# A minibinder at the surface of a PadR-family regulator

The starting design is a 78-residue minibinder that lays its first helix, a loop and its third strand against a PadR-family DNA-binding transcriptional regulator from Streptomyces.

Target sequence: MHLPPPPPPPAPPPPPPPVRPDLRAAVLLLLRERAYSGHQIVQELERRSLGMWRPRPGSVYPVLQQFEEQGLVRATGRQGSRLFHLTEEGVRHCDEGAREWGEPWDAWRETAHEGVPELYRQLTQLTGCVQQVGAVGSGAQVERASRLLARTRRELYLLLAEDDEKGAEGGAEEAQ

Starting design: GTFEASVRIRTKDGREFEVTMTVTIEEDSDLTEEDIKGLAYDNAFEIGWEEYKKYMKENNLPFDSEDFDFDISVRRIQ

Along the binder's helix, Asp42 hydrogen-bonds to target Ser37, Tyr61 and the backbone of His39. Binder Phe45 and Trp49 rest against target Tyr61 and Gln65 respectively, while binder Glu46 forms a salt bridge with target Arg82. The binder's loop reaches target Pro62 and Gln66, and its strand runs past target Arg56, Gly58 and Tyr61.

All structures and binding effects here are computed predictions, not laboratory measurements. Each design makes one replacement in the parent sequence, meaning the best binder sequence so far.

## The loop, helix and strand around target Tyr61 and Gln66

Does Ser65 to Leu give the target a stronger partner than the starting design? Yes, a stronger partner is predicted. In the binder's loop, Ser65 makes a backbone hydrogen bond to target Gln66, whereas leucine only grazes target Gln65 and Gln66. The salt bridge from binder Glu46 to target Arg82 also disappears in this model. These contacts do not explain the gain, but Leu65 joins the parent sequence.

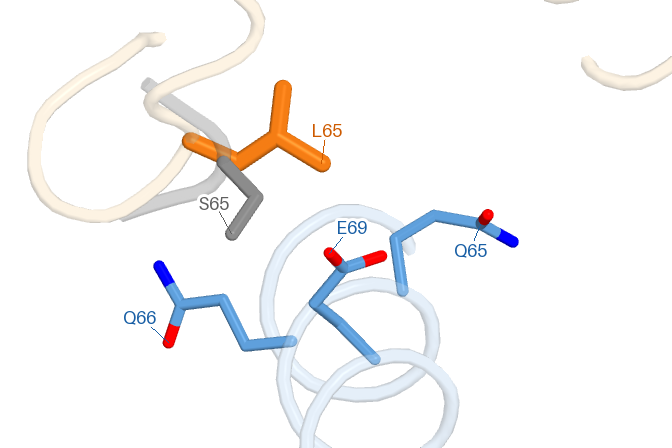
Ser65 to Leu near target Gln65, Gln66 and Glu69, with the old side chain gray, the new one orange and target residues blue. In every panel, a dashed line is a polar contact in that particular model; the text follows the consensus of the predictions, so the two can differ.

Assume Asp42 to Leu is introduced. Is binding predicted to drop? Yes, steeply. From the binder's helix, aspartate hydrogen-bonds to target Ser37, His39 and Tyr61 and nestles against both rings. With leucine, the binder has no reliably predicted placement. A hydrocarbon side chain cannot accept hydrogen bonds, which probably leaves this polar site unsatisfied. Asp42 stays.

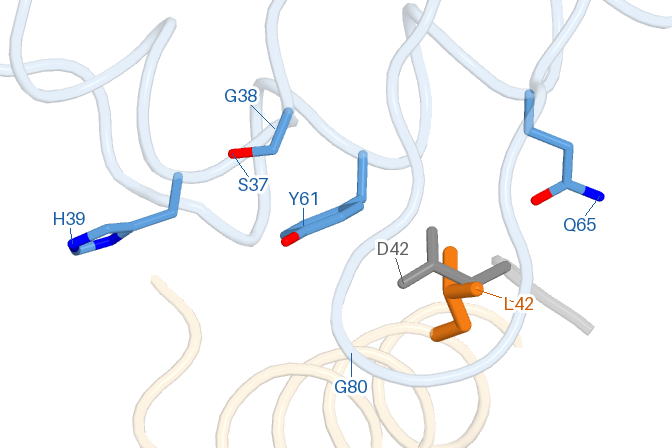
Asp42 to Leu among target Ser37, His39 and Tyr61.

What is your best estimate: does Ile72 to Met strengthen, weaken or preserve binding? It strengthens binding, by the computed estimate. On the binder's strand, isoleucine lies against target Tyr61, and methionine keeps that contact while also reaching target Gly58. Glycine leaves the target's helix backbone exposed, and a longer, more flexible side chain may cover it better. Met72 is carried forward with Leu65.

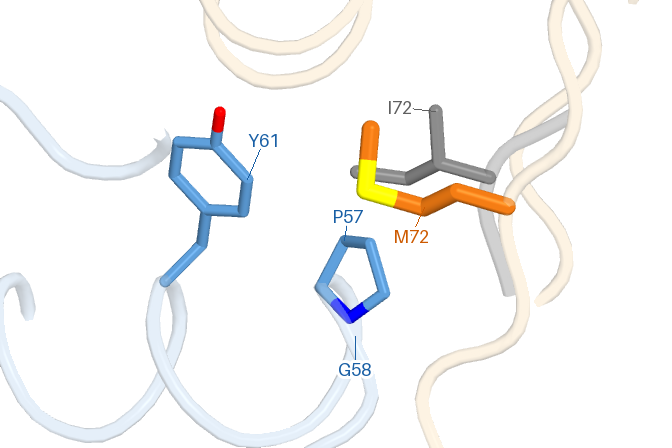
Ile72 to Met beside target Pro57, Gly58 and Tyr61.

Does the Phe45 to Pro design bind more tightly than the parent sequence? No, it is predicted to bind far less tightly. Phenylalanine presses against target Tyr61 and Gln65, but with proline the model finds no convincing arrangement of the complex. Proline removes the aromatic surface and lacks the amide hydrogen that a helix relies on, and either loss could contribute. The replacement is dropped.

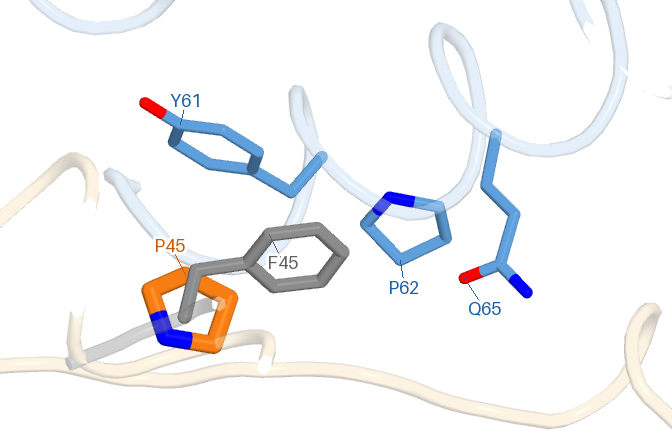
Phe45 to Pro facing target Tyr61, Pro62 and Gln65.

Does Asp42 to Val weaken binding? Yes, the predicted loss is large. Aspartate's hydrogen bonds to target Ser37, His39 and Tyr61 give way to a complex too uncertain to interpret. Valine is smaller than leucine yet also fares badly, which points to the missing carboxylate more than to excess bulk. The parent sequence keeps Asp42.

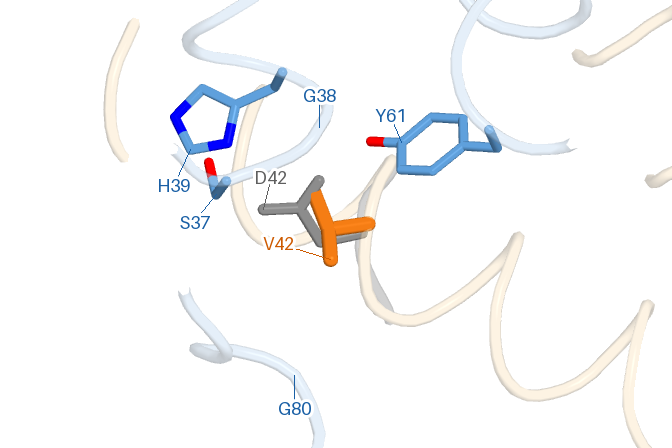
Asp42 to Val, laid onto the parent's pose, near target Ser37, His39 and Tyr61.

## Beside target Gln66, Glu69 and Gln43

Could you check whether Glu66 to Arg gives the target a stronger partner? No, it gives an equivalent one in the prediction. Either residue at this binder loop position only brushes target Gln66, which may be why reversing the charge matters little. Elsewhere, a backbone hydrogen bond from binder Gly38 to target His39 is lost, as is the packing that binder Leu65 makes with target Gln66 in the current parent. Glu66 is retained.

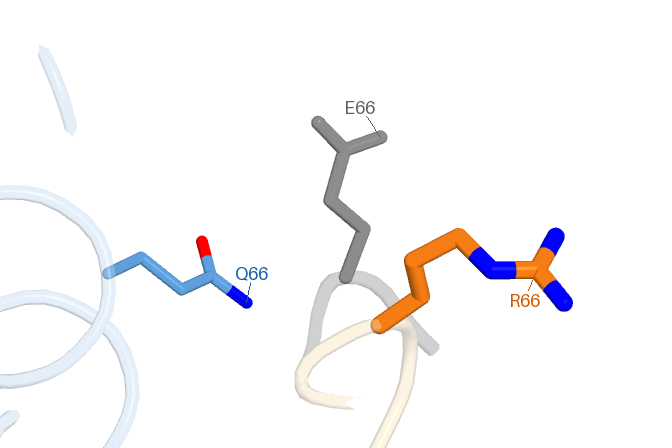
Glu66 to Arg next to target Gln66.

Suppose Phe63 to Tyr is introduced. Is binding predicted to drop? No, it is predicted to stay about level. Both rings sit in the binder's loop and scarcely reach target Glu69, so the added hydroxyl appears to find no useful partner. The bond from binder Gly38 to target His39 again vanishes without evident cost. Phe63 stays.

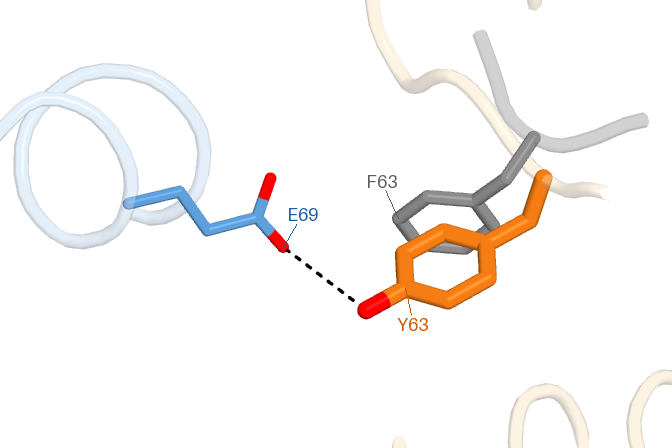
Phe63 to Tyr near target Glu69.

Would you estimate that Asp35 to Thr strengthens, weakens or preserves binding? It preserves binding, according to the model. On the binder's helix, both side chains merely skim target His39 and Gln43, suggesting that the charge here contributes little. Binder Glu34 comes close to the like-charged target Glu46, while binder Gly38 loses its bond to target His39 and binder Leu65 its packing against target Gln66. The parent sequence is unchanged.

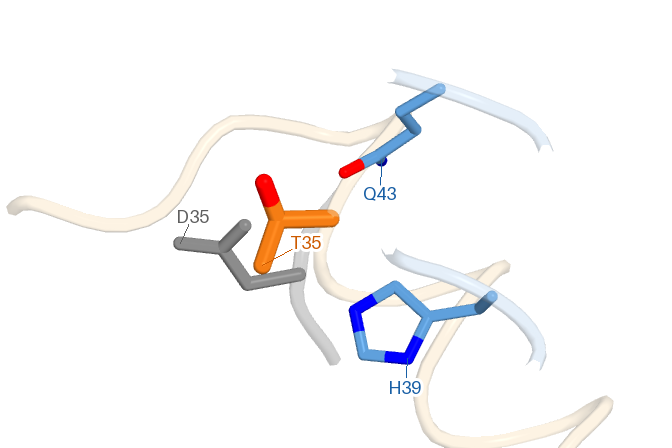
Asp35 to Thr beside target His39 and Gln43.

## Along the target helix from Pro57 to Glu69

Does the Phe45 to Trp design hold the target more tightly than the parent sequence does? Yes, far more tightly, as modelled. Phenylalanine contacts target Tyr61 and Gln65, and tryptophan keeps both while extending over target Pro62. Aromatic faces pair well with proline rings, so the broader indole probably covers this patch more fully. The gain comes despite the loss of a backbone hydrogen bond that the parent's Leu65 makes to target Gln66. Trp45 enters the parent sequence.

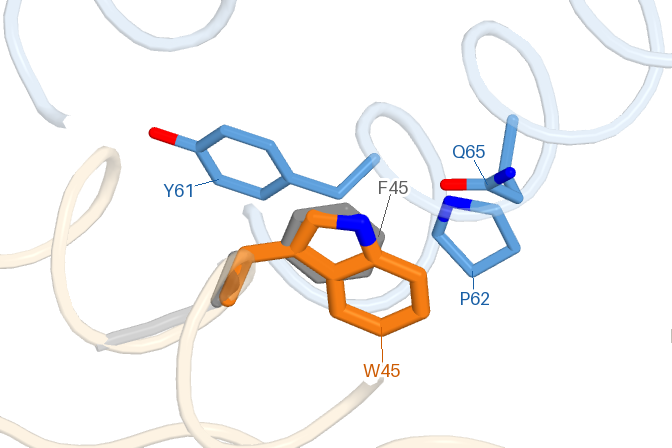
Phe45 to Trp facing target Tyr61, Pro62 and Gln65.

Does Trp49 to Tyr weaken binding? No, predicted binding looks unaffected. One turn further along the binder's helix, tryptophan both leans on target Gln65 and hydrogen-bonds to it. Tyrosine keeps the packing and bonds to target Glu69 instead, apparently an even trade. Trp49 remains.

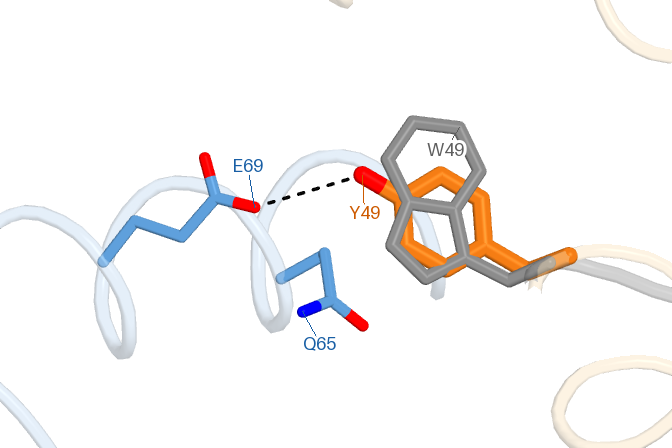
Trp49 to Tyr beside target Gln65 and Glu69.

Does Glu66 to Pro offer the target a stronger partner than the parent sequence? No, a weaker one is predicted. Both residues make only glancing contact with target Gln66, so the contacts do not account for the decline. Since arginine is tolerated here, the cause may be proline's restricted backbone, which could strain the binder's loop. Glu66 is kept.

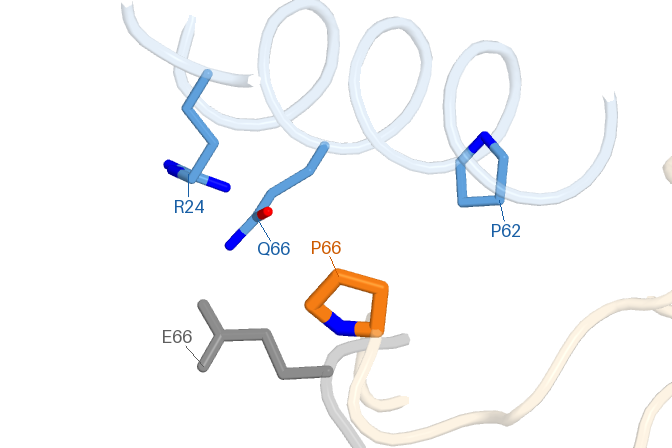
Glu66 to Pro with target Arg24, Pro62 and Gln66.

Assume Tyr41 to Phe is made. Is binding expected to fall? No, it is expected to hold roughly steady. From the binder's helix, either ring lies against target Pro57 and Tyr61. The ring therefore seems to supply the contact, with little help from the hydroxyl. Tyr41 stays.

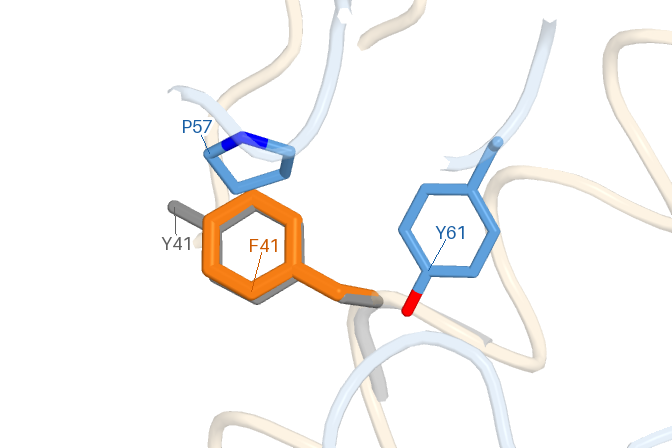
Tyr41 to Phe against target Pro57 and Tyr61.

## The polar contacts of the binder's helix

By your best estimate, does Asp42 to Gly strengthen, weaken or preserve binding? It weakens binding greatly, by the computed estimate. Glycine has no side chain to offer target Ser37, His39 and Tyr61, and the binder's position becomes uncertain. It may also loosen the helix, but the feature it shares with leucine and valine is the absent carboxylate, the likeliest common cause. Asp42 remains.

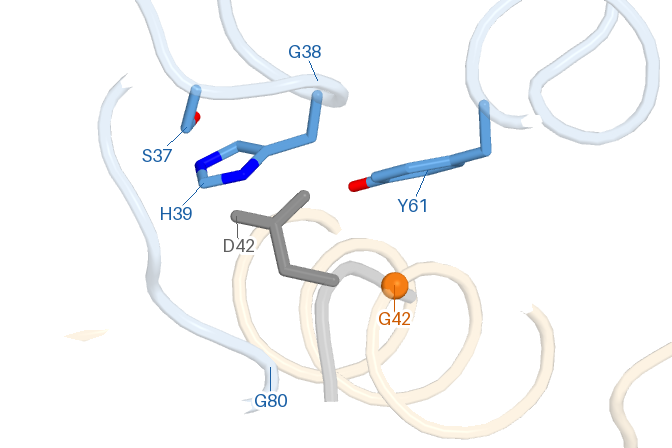
Asp42 to Gly among target Ser37, His39 and Tyr61.

Does the Trp49 to Asp design bind more tightly than the parent sequence? No, much less tightly in the prediction. Aspartate still hydrogen-bonds to target Gln65 but loses the packing that both tryptophan and tyrosine provide, so a hydrogen bond alone seems insufficient. A negative charge near target Glu69 may add to the penalty. Trp49 is retained.

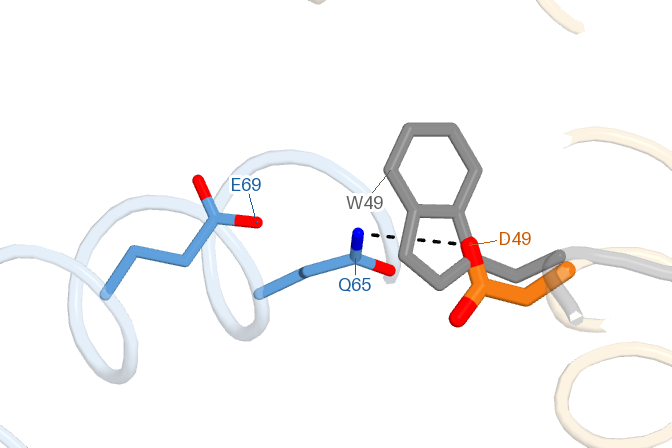
Trp49 to Asp beside target Gln65 and Glu69.

Does Glu46 to Arg weaken binding? Yes, predicted binding falls sharply. Glutamate engages a target loop, resting on Gln79, hydrogen-bonding to the Gly80 backbone and forming a salt bridge with Arg82. Arginine makes no lasting target contact, plausibly because target Arg82 repels it. The disturbance spreads: binder Asp42 loses hydrogen bonds to target Ser37 and His39, and binder Leu39 shifts from target His39 to Ser81. Glu46 stays.

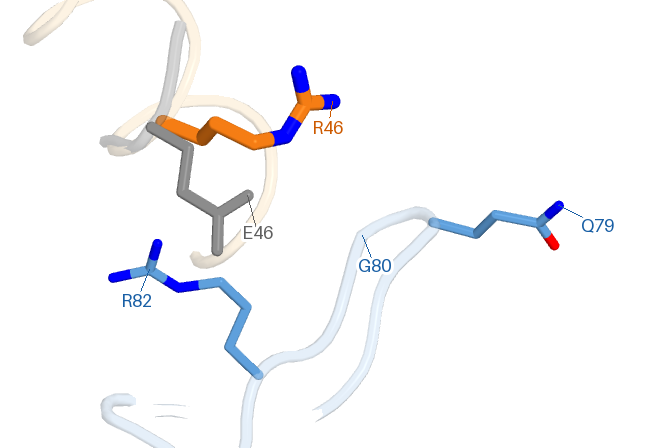
Glu46 to Arg near target Gln79, Gly80 and Arg82.

Could you check whether Asn43 to Glu makes a stronger partner for the target? No, the modelled partner is about equivalent. Asparagine sits against target Gly80 and hydrogen-bonds to its backbone. Glutamate keeps the packing without that bond, which suggests the bond is dispensable. The parent sequence keeps Asn43.

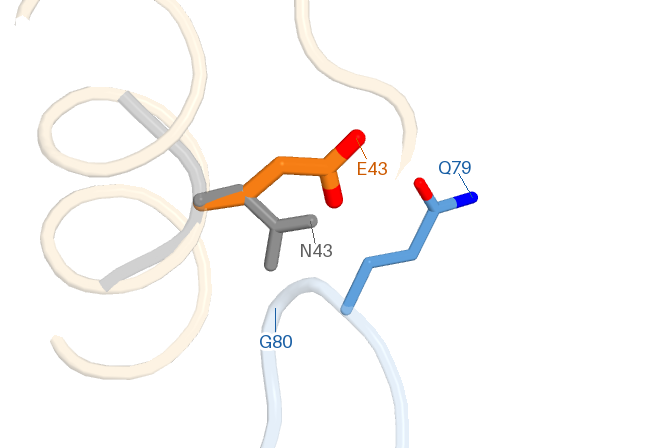
Asn43 to Glu beside target Gln79 and Gly80.

## The whole interface

The best design combines Ser65 to Leu, Ile72 to Met and Phe45 to Trp. It is predicted to bind far better than the starting design, and its interface is modelled with confidence.

Final design: GTFEASVRIRTKDGREFEVTMTVTIEEDSDLTEEDIKGLAYDNAWEIGWEEYKKYMKENNLPFDLEDFDFDMSVRRIQ

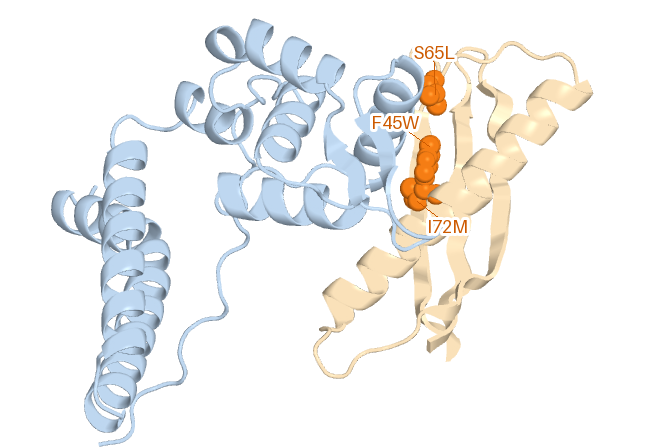
The final complex, with the target pale blue, the binder pale orange and the side chains of binder Leu65, Met72 and Trp45 as orange spheres.

The predictions favor a binder helix with acidic anchors: Asp42 for the polar site formed by target Ser37, His39 and Tyr61, and Glu46 for the target loop carrying Gly80 and Arg82. Beside these, they favor broad coverage of the target helix. That means tryptophan at binder position 45 over target Tyr61, Pro62 and Gln65, tryptophan or tyrosine at binder position 49, and a flexible, nonpolar methionine at binder position 72 over target Pro57, Gly58 and Tyr61. Leucine is preferred to serine at binder position 65, and in the final model it lies against target Gln65 and Gln66.

Binder positions 35, 41, 43 and 63 each tolerate the one replacement tried, and position 66 accepts a charge reversal. The predictions disfavor removing the binder's carboxylate at 42, placing a positive charge at 46, trading the ring at 49 for a small acid, and introducing proline at 45 or 66.